Computed residue changes in a minibinder against bacterial hypoxanthine phosphoribosyltransferase

The target is hypoxanthine phosphoribosyltransferase from Bacteria, and the binder is a 70-residue minibinder.

Target sequence: MSELVMRPLIPAAKLAERIATLGAEITRDYKGRKVTLIGVLKGSFVFLADLARAIDLECEIEFIGVSSYEGMHSTGQVRIQTDLTKDMEGQDIILVEDIIDTGTTIDYLSQVFALRKPRSLKVCSLLSKPEAHKTKLTIHYTGFEISKEFVVGYGLDYNGLYRNLPDLMQVVS

Starting binder sequence: GFGNLTARQRRGYRYFREGLARLRRLRRQPGARSPEMRRRIRNLARAIESLIFHYFDAAMRRELLRELRQ

Here is the predicted structure of the unmutated complex.
């Protein structure tokens, strides 16, 4: 009965074009080095897959799983439920997110991984909502900046659905 | 004292010691009660807790968590 009403926001062709540019930037910045991409599940899985294929370097792929802090929806706090299985000391790390709105999750994860002594640690996000940021944060690679739009598709979900849509879609109802 | 730590656990213990020292320094700084600094301290403490769970077994976790809270 009540289905989401949505319209295209960023079509697949524009996503591919931008991701190629991001991959070239990372390739240039890390020339001669291996990079390790750490995707934050689940939303980043589509973006990370396409980004990794756009990077012309030796590239390792890792994922972490996070969840809401138990019973604390209003805080936006997360904890790591599925952590890495390999050592990251001395590695060049890029944390990969689908969207950064308040920045609280990526700020926390950055602190978690910094304690594990990587050689470098940077943040890449497909989408950023700079007007929603609540922390001082640096996003080193940003796909697109958006405003207040609620977005699904290309890995992003609503109630676990729509992740498989090829476009980023704005929810209008 | 912990007995037969693996190489991985010894690395984790080093990270724990460095993180804990950093946390205690932040707590002693002027302005540590500001909202921004309180969030940083809280997040660092949670990050150290995550490190404890990642590198150590249940018995070691209990001891390290107790030390973290001191």
């Amino acid at each position: 009965m009540s289905e989401l009403v949505m319209r295209p926001l960023i079509p697949a062709a524009k996503l591919a074009e931008r991701i190629a540019t991001l991959g070239a930037e990372i390739t240039r910045d890390y020339k001669g080095r291996k990079v390790t991409l750490i995707g934050v599940l689940k939303g980043s899985f589509v973006f990370l897959a396409d980004l990794a294929r756009a990077i012309d370097l030796e590239c390792e792929i890792e994922f972490i799983g996070v969840s809401s802090y138990e019973g604390m929806h209003s805080t936006g706090q997360v904890r790591i439920q599925t952590d890495l299985t390999k050592d990251m000391e001395g590695q060049d790390i890029i944390l990969v997110e689908d969207i950064i709105d308040t920045g609280t999750t990526i700020d926390y994860l950055s602190q978690v991984f910094a304690l594990r002594k990587p050689r470098s640690l940077k943040v890449c996000s497909l989408l950023s909502k700079p007007e929603a940021h609540k922390t001082k944060l640096t996003i080193h690679y940003t796909g697109f900046e958006i405003s207040k739009e609620f977005v699904v598709g290309y890995g992003l979900d609503y109630n676990g659905l729509y992740r498989n849509l090829p476009d980023l879609m704005q929810v209008v109802s | 004292g912990f007995g037969n730590l693996t190489a991985r656990q010894r690395r984790g213990y080093r990270y724990f010691r460095e993180g804990l020292a950093r946390l205690r320094r932040l707590r002693r700084q002027p302005g540590a009660r500001s909202p921004e600094m309180r969030r940083r301290i809280r997040n660092l403490a949670r990050a150290i807790e995550s490190l404890i769970f990642h590198y150590f077994d249940a018995a070691m976790r209990r001891e390290l968590l107790r030390e973290l809270r001191q």

All structures and binding changes described here come from a computational model that scores predicted interfaces; none has been measured.

The first design makes two changes to the starting binder, E18Q in helix 1 and L44I in helix 2. Together they are predicted to destabilize the complex, so the starting binder remains the current lead. Before the changes, E18 forms a salt bridge with target K117, and L44 lies against target L115. Afterwards, Q18 makes only light contact with L115 and K117, and I44 only grazes target Q111. Binder Y15 gains a hydrogen bond to target D87, but A47 loses its packing on Q111 and S50 its packing on V112. A likely contributor is the loss of E18's negative charge opposite the positive K117, although the pair does not show how much each change matters.

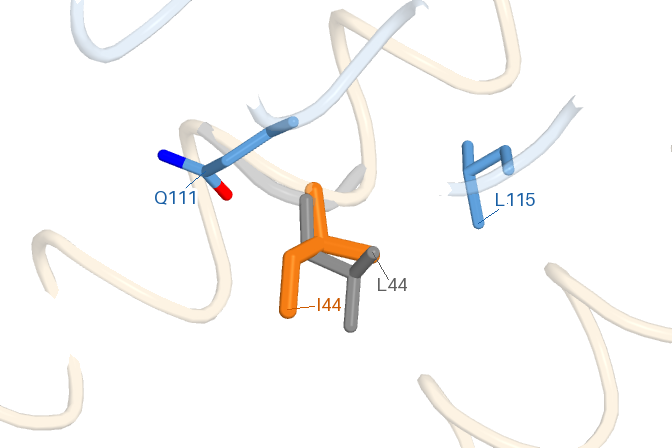
Close-up of L44I with target residues Q111 and L115; the old side chain is gray, the new one orange and the target's residues blue. Only one of the repeated predictions is pictured each time, with dashes for its possible hydrogen bonds; some don't hold up in repeat predictions, and the text doesn't count them.

The second design combines R11A in helix 1 with E36R in helix 2. It comes out behind in the prediction, and the current lead is unchanged. R11 has a salt bridge with target D87, which A11 cannot replace, and A11 keeps no lasting contact with the target. Position 36 has no steady target contact with either residue. Elsewhere, Y15 picks up a hydrogen bond to D87, while R46 loses its hydrogen bond to the backbone of target V78. That last loss may be part of the cause, but the two changes are not separated here.

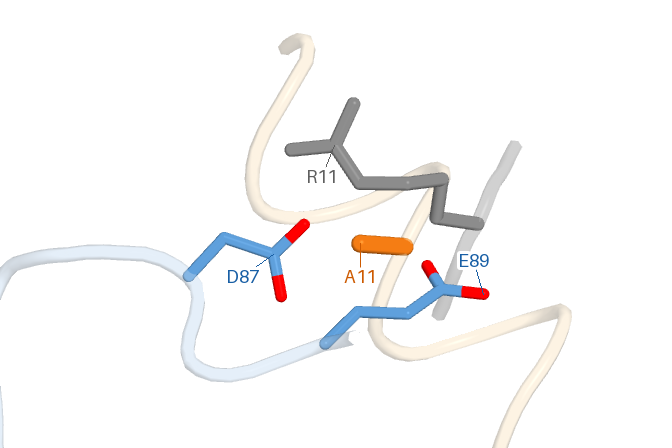
Close-up of R11A with target residues D87 and E89.

The third design pairs E36N with R46W, both in helix 2. The modelled interface deteriorates, and neither change is kept. E36 has no steady target contact, and N36 finds none. R46, by contrast, packs against target Q77 and Y108 and hydrogen-bonds to the backbone of V78. W46 still lies against Q77 and reaches target T75, but the contacts with Y108 and V78 are gone, as is S50's packing on V112. Tryptophan brings a large aromatic surface but not arginine's charge or its capacity for several hydrogen bonds, which probably makes it a poor substitute at this spot.

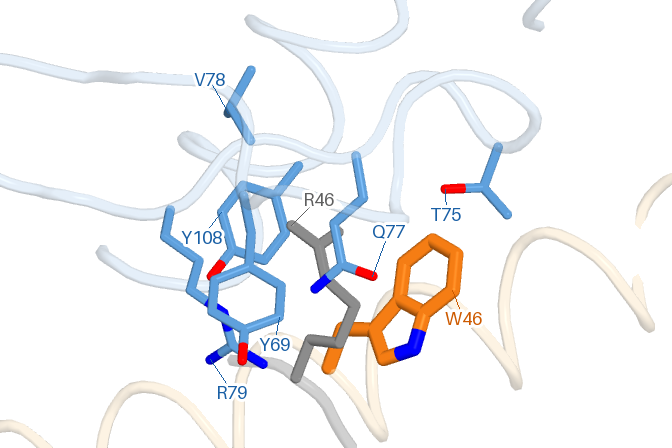
Close-up of R46W with target residues Y69, T75, Q77, V78, R79 and Y108.

The fourth design carries a single change, F16Y in helix 1. It is predicted to be neutral, and the current lead stays as it was. Neither F16 nor Y16 has a steady contact with the target, so the added hydroxyl group has no partner there. The absence of any contact before or after is consistent with the absence of an effect.

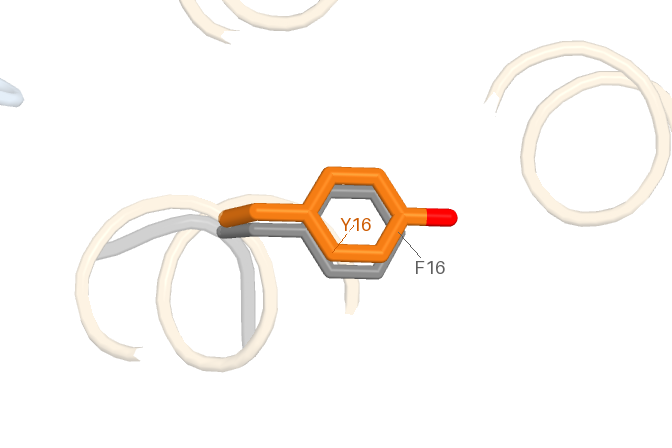
Close-up of F16Y, with no target residue close enough to be drawn.

The fifth design joins E18D in helix 1 to N43Y in helix 2. Its computed binding is about the same as before, and the changes are not carried forward. D18 is one carbon shorter than E18 but has the same charge, and it keeps the salt bridge with target K117. N43 makes light contact with target D107, Y108 and Q111, whereas Y43 packs more firmly on D107. That extra packing brings no predicted gain, and the contacts do not say why.

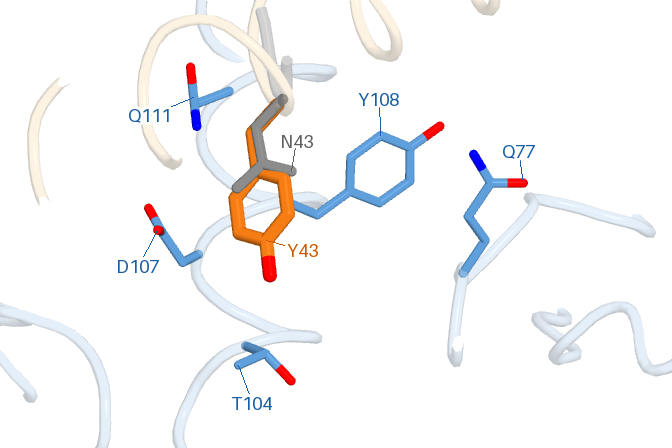
Close-up of N43Y with target residues Q77, T104, D107, Y108 and Q111.

The sixth design changes R11Y in helix 1 and I48L in helix 2. The pair is computed to be strongly unfavorable, and the current lead stands. R11 begins with its salt bridge to target D87, and I48 with a light touch on target L115. With both changes in place, the model no longer settles on a reliable placement of the binder, so the new contacts cannot be read. Tyrosine lacks arginine's positive charge and leucine differs from isoleucine only in shape, but nothing here shows which change does the damage.

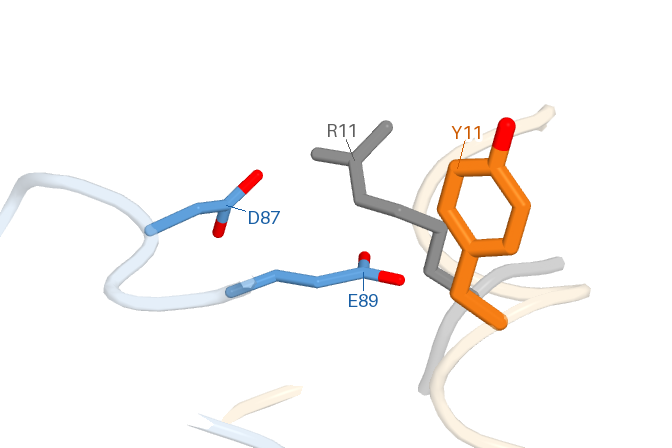
Close-up of R11Y with target residues D87 and E89.

The seventh design puts A47S and Y55Q into helix 2. It is predicted to destabilize the complex by a large margin, and it is set aside. A47 rests against target Q111 and V112, and Y55 lightly touches D87 and R116. The changed binder has no dependable modelled position, so its contacts are unknown. Serine is close to alanine in size but polar, and glutamine lacks tyrosine's aromatic ring; either difference could weaken packing, and the pair leaves the question open.

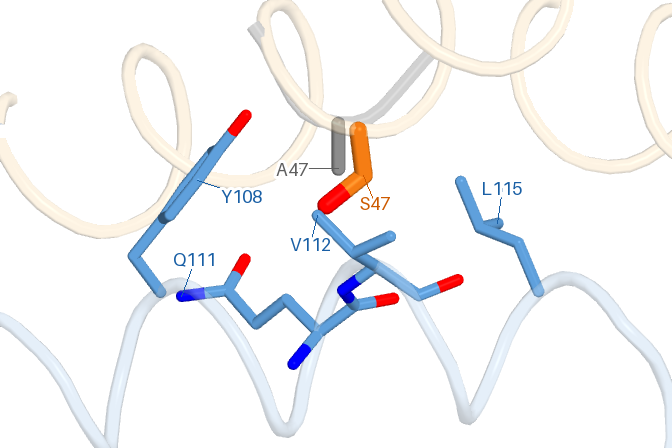
Close-up of A47S, laid onto the earlier design's pose, with target residues Y108, Q111, V112 and L115.

The eighth design makes R11H and R14D, both in helix 1. The prediction places it behind the current lead, which does not change. R11 and R14 start with salt bridges to target D87 and E89 respectively. H11 only skims E89, D14 has no lasting target contact, and Y15 loses its packing on E89. R14D puts a negative charge where a positive one had faced the negative E89, so repulsion is a plausible part of the cause, though R11H may also contribute.

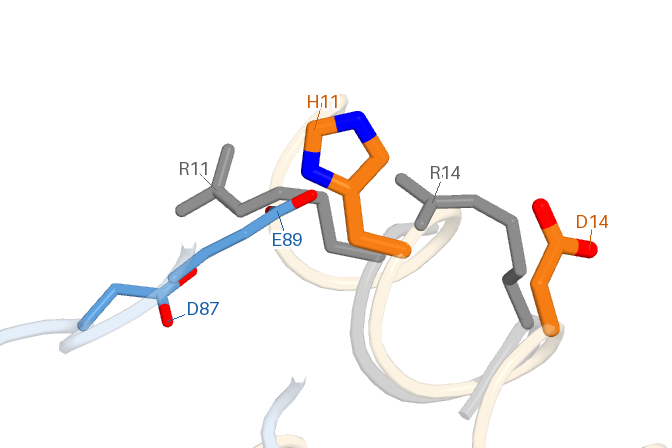
Close-up of R11H and R14D with target residues D87 and E89.

The ninth design combines R22K in helix 1 with L51N in helix 2. It is predicted to stabilize the complex by a wide margin, and with both changes it becomes the current lead. Position 22 has no steady target contact with either residue, and its positive charge is retained. L51 had packed on target L115; N51 instead hydrogen-bonds to the backbone of V112 and to R116. Y15 also gains packing on L115 and a hydrogen bond to the backbone of R116. A polar side chain probably suits position 51 because it can satisfy polar groups that leucine cannot, although the two changes were not tested apart.

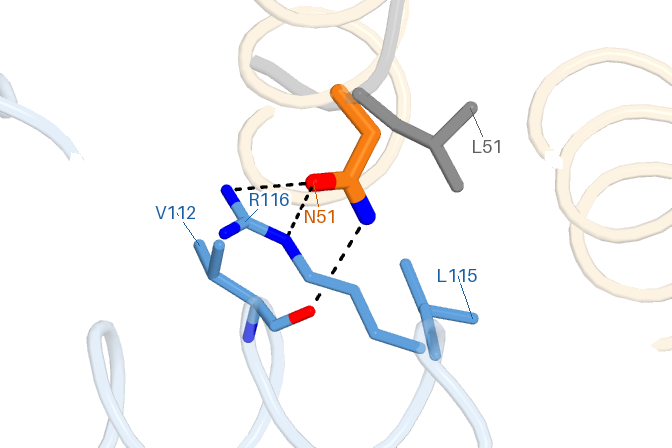
Close-up of L51N with target residues V112, L115 and R116.

The tenth design adds one change to that lead, S50H in helix 2. The modelled interface improves, and S50H is carried forward. S50 only brushes target I80, Y108 and V112. H50 packs on I80 and forms a hydrogen bond to D83. Since this is the only change, the predicted gain belongs to it, and the likely reason is that histidine is both large enough to cover I80 and polar enough to pair with D83.

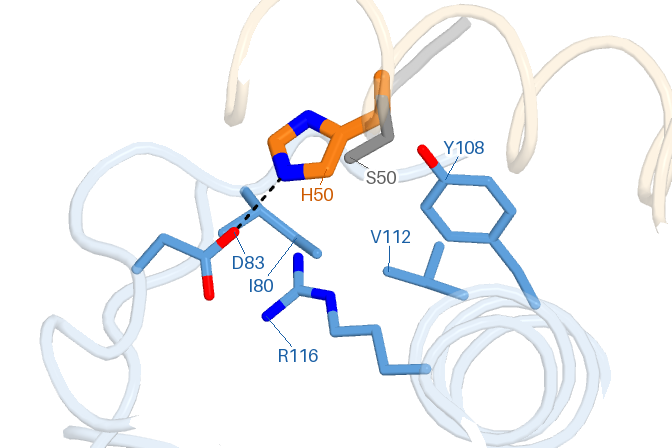
Close-up of S50H with target residues I80, D83, Y108, V112 and R116.

The eleventh design brings together E18D in helix 1 and R40H in helix 2. It is computed to be favorable, and both changes join the current lead. D18 keeps the salt bridge with target K117 and now packs on it too. R40 had made only slight contact with target Q111. The side chain of H40 hydrogen-bonds to D107 and Q111 and packs on Q111, while the backbone at position 40 also bonds to Q111. L44 gives up its own backbone hydrogen bond to Q111 but packs on that residue, and A47 adds packing on Y108. The new polar contacts of H40 are a reasonable explanation, but the pair does not isolate them from E18D.

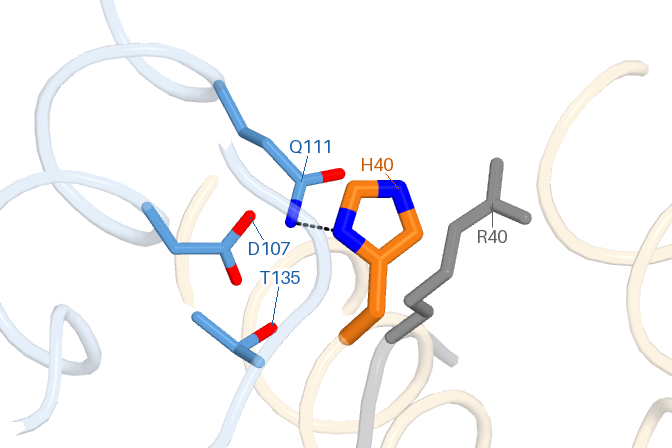
Close-up of R40H with target residues D107, Q111 and T135.

The twelfth design makes one change, Y15G in helix 1. It is predicted to be neutral, and the current lead keeps its tyrosine. Y15 packs on target E89, L115, R116 and K117, with hydrogen bonds to E89 and to the backbone of R116. G15, which has no side chain, only grazes L115 and K117. D18 loses its packing on K117 and L44 its packing on L115, while R11 gains packing and a salt bridge with E89. The new charge pairing may offset some of what is lost.

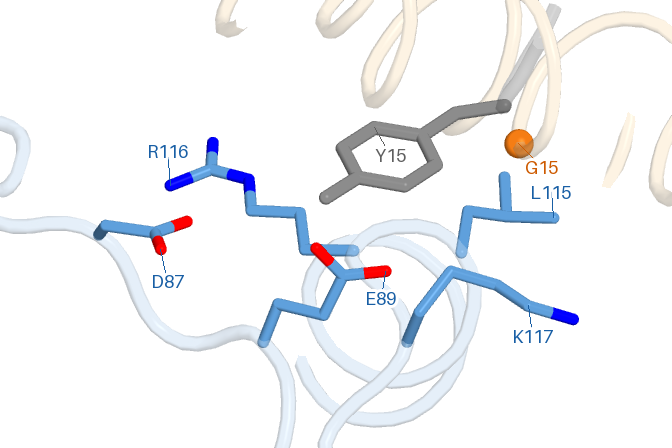
Close-up of Y15G with target residues D87, E89, L115, R116 and K117.

The thirteenth design changes A47L alone, in helix 2. It is predicted to be highly deleterious, and the alanine stays. A47 fits against target Y108, Q111 and V112. With L47 the model finds no trustworthy arrangement of the two proteins, so there are no new contacts to compare. Leucine is considerably larger than alanine, and the space here is probably too tight for it.

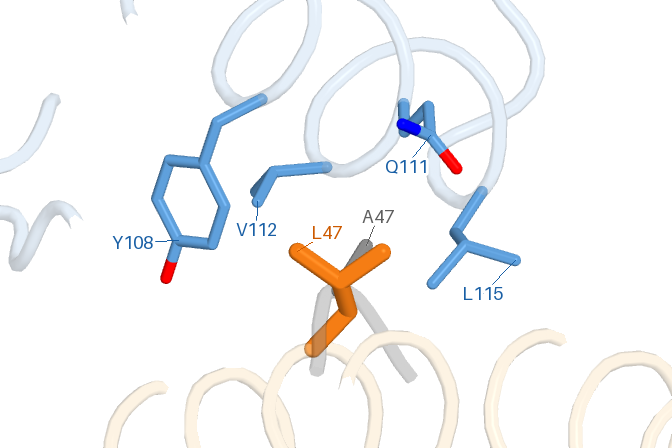
Close-up of A47L with target residues Y108, Q111, V112 and L115.

The fourteenth design combines L44P with Y55R in helix 2. It falls far behind in the prediction, and the current lead is retained. L44 packs on target Q111 and L115, and Y55 packs on R116. Once both are changed, the predicted placement is too uncertain to interpret. Proline is poorly suited to the middle of a helix, and R55 would bring a positive charge towards the positive R116; both are plausible causes, and the pair cannot rank them.

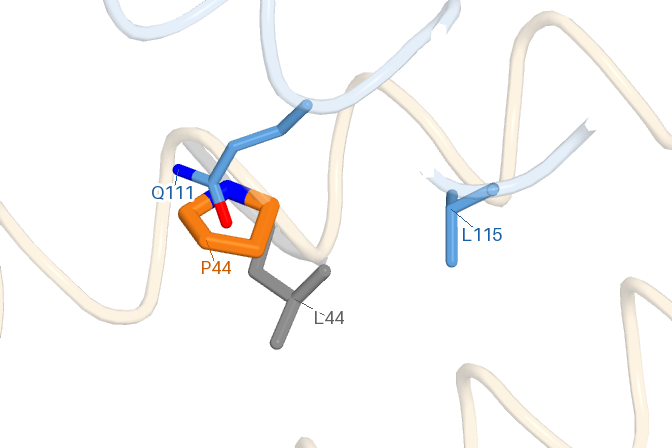
Close-up of L44P, laid onto the earlier design's pose, with target residues Q111 and L115.

The fifteenth design makes Y15H in helix 1 and R46K in helix 2. The pair is predicted to be deleterious, and neither change is kept. H15 still packs on target L115, R116 and K117 but loses the packing on E89 and the hydrogen bonds to E89 and the backbone of R116. K46 keeps the packing on Y108 but loses Q77 and the hydrogen bond to the backbone of V78. Lysine retains the positive charge, so charge alone seems insufficient at position 46, although Y15H may share the blame.

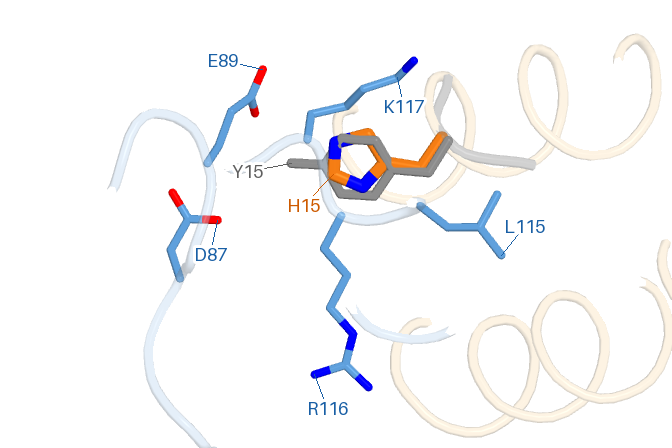
Close-up of Y15H with target residues D87, E89, L115, R116 and K117.

The sixteenth design carries R11N alone, in helix 1. Its predicted binding is about the same, and the current lead does not change. R11 packs on target D87 and forms a salt bridge with it; N11 makes only light contact with E89. Y15 also loses its hydrogen bond to the backbone of R116. The lost contacts would suggest a penalty, and they do not explain why none is predicted.

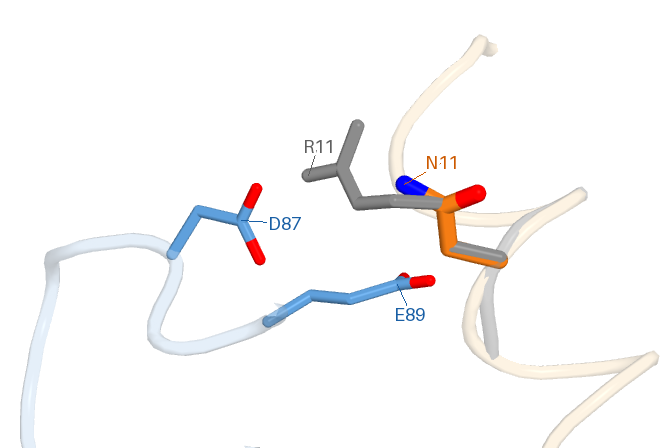
Close-up of R11N with target residues D87 and E89.

The seventeenth design changes R14H in helix 1 and L44G in helix 2. The complex is predicted to be strongly destabilized, and both changes are dropped. R14 holds a salt bridge with target E89, and L44 packs on Q111 and L115. The altered binder has no pose the model can support. Glycine removes the whole hydrophobic side chain at position 44, a likely contributor, but R14H is not tested separately.

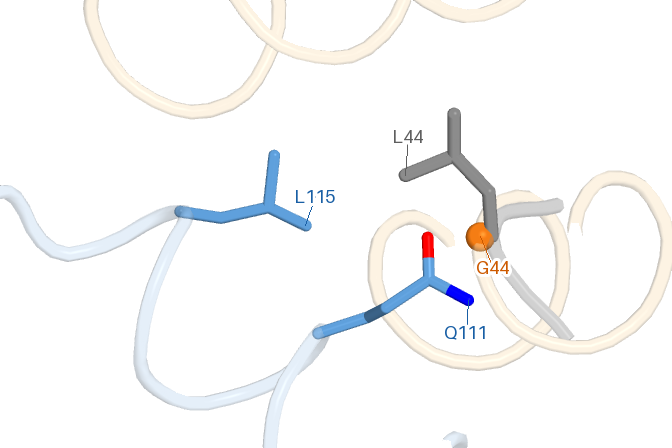
Close-up of L44G, laid onto the earlier design's pose, with target residues Q111 and L115.

The best design overall is therefore the lead set by the eleventh, which differs from the starting binder by E18D, R22K, R40H, S50H and L51N. It is predicted to be far better than the start.

Final binder sequence: GFGNLTARQRRGYRYFRDGLAKLRRLRRQPGARSPEMRRHIRNLARAIEHNIFHYFDAAMRRELLRELRQ

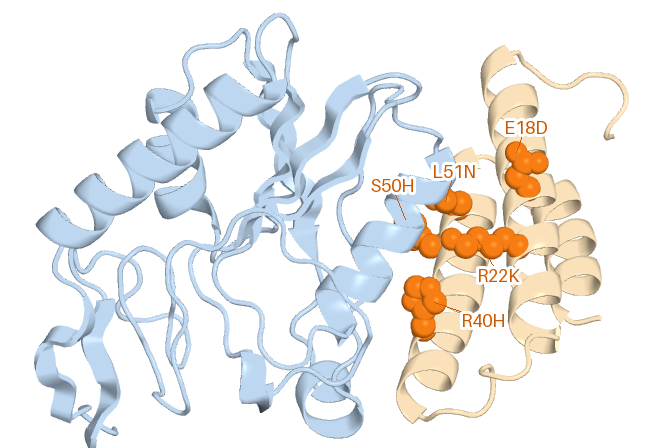
The whole final complex, with the target pale blue, the binder pale orange and the side chains that differ from the start shown as orange spheres.

Taken together, the predictions favor a binder whose helix 2 carries most of the interface, with polar side chains placed among small and hydrophobic ones. Histidine at position 50, facing target I80 and D83, has the clearest support because it was tested alone. Asparagine at 51, bonded to the V112 backbone and R116, and histidine at 40, bonded to D107 and Q111, are also favored, though each arrived with a second change. Position 47 needs a small side chain: leucine alone is strongly disfavored, and serine fails in a pair. Leucine is the best choice seen at 44, where it packs on Q111 and L115; isoleucine, proline and glycine all appear in losing pairs. Arginine at 46 is likewise favored over tryptophan and lysine, again only from pairs. Tyrosine at 55 is best left in place, with the same reservation.

Helix 1 adds charge pairing. An acid at 18 suits target K117, and arginine at 14 suits E89, although its replacements were only tried alongside other changes. Positions 11 and 15 are more forgiving than their contacts suggest, since R11N and Y15G are each predicted to be neutral alone. What the predictions advise against is bulk at position 47, the loss of leucine at 44, and a negative charge facing the target's acidic D87 and E89.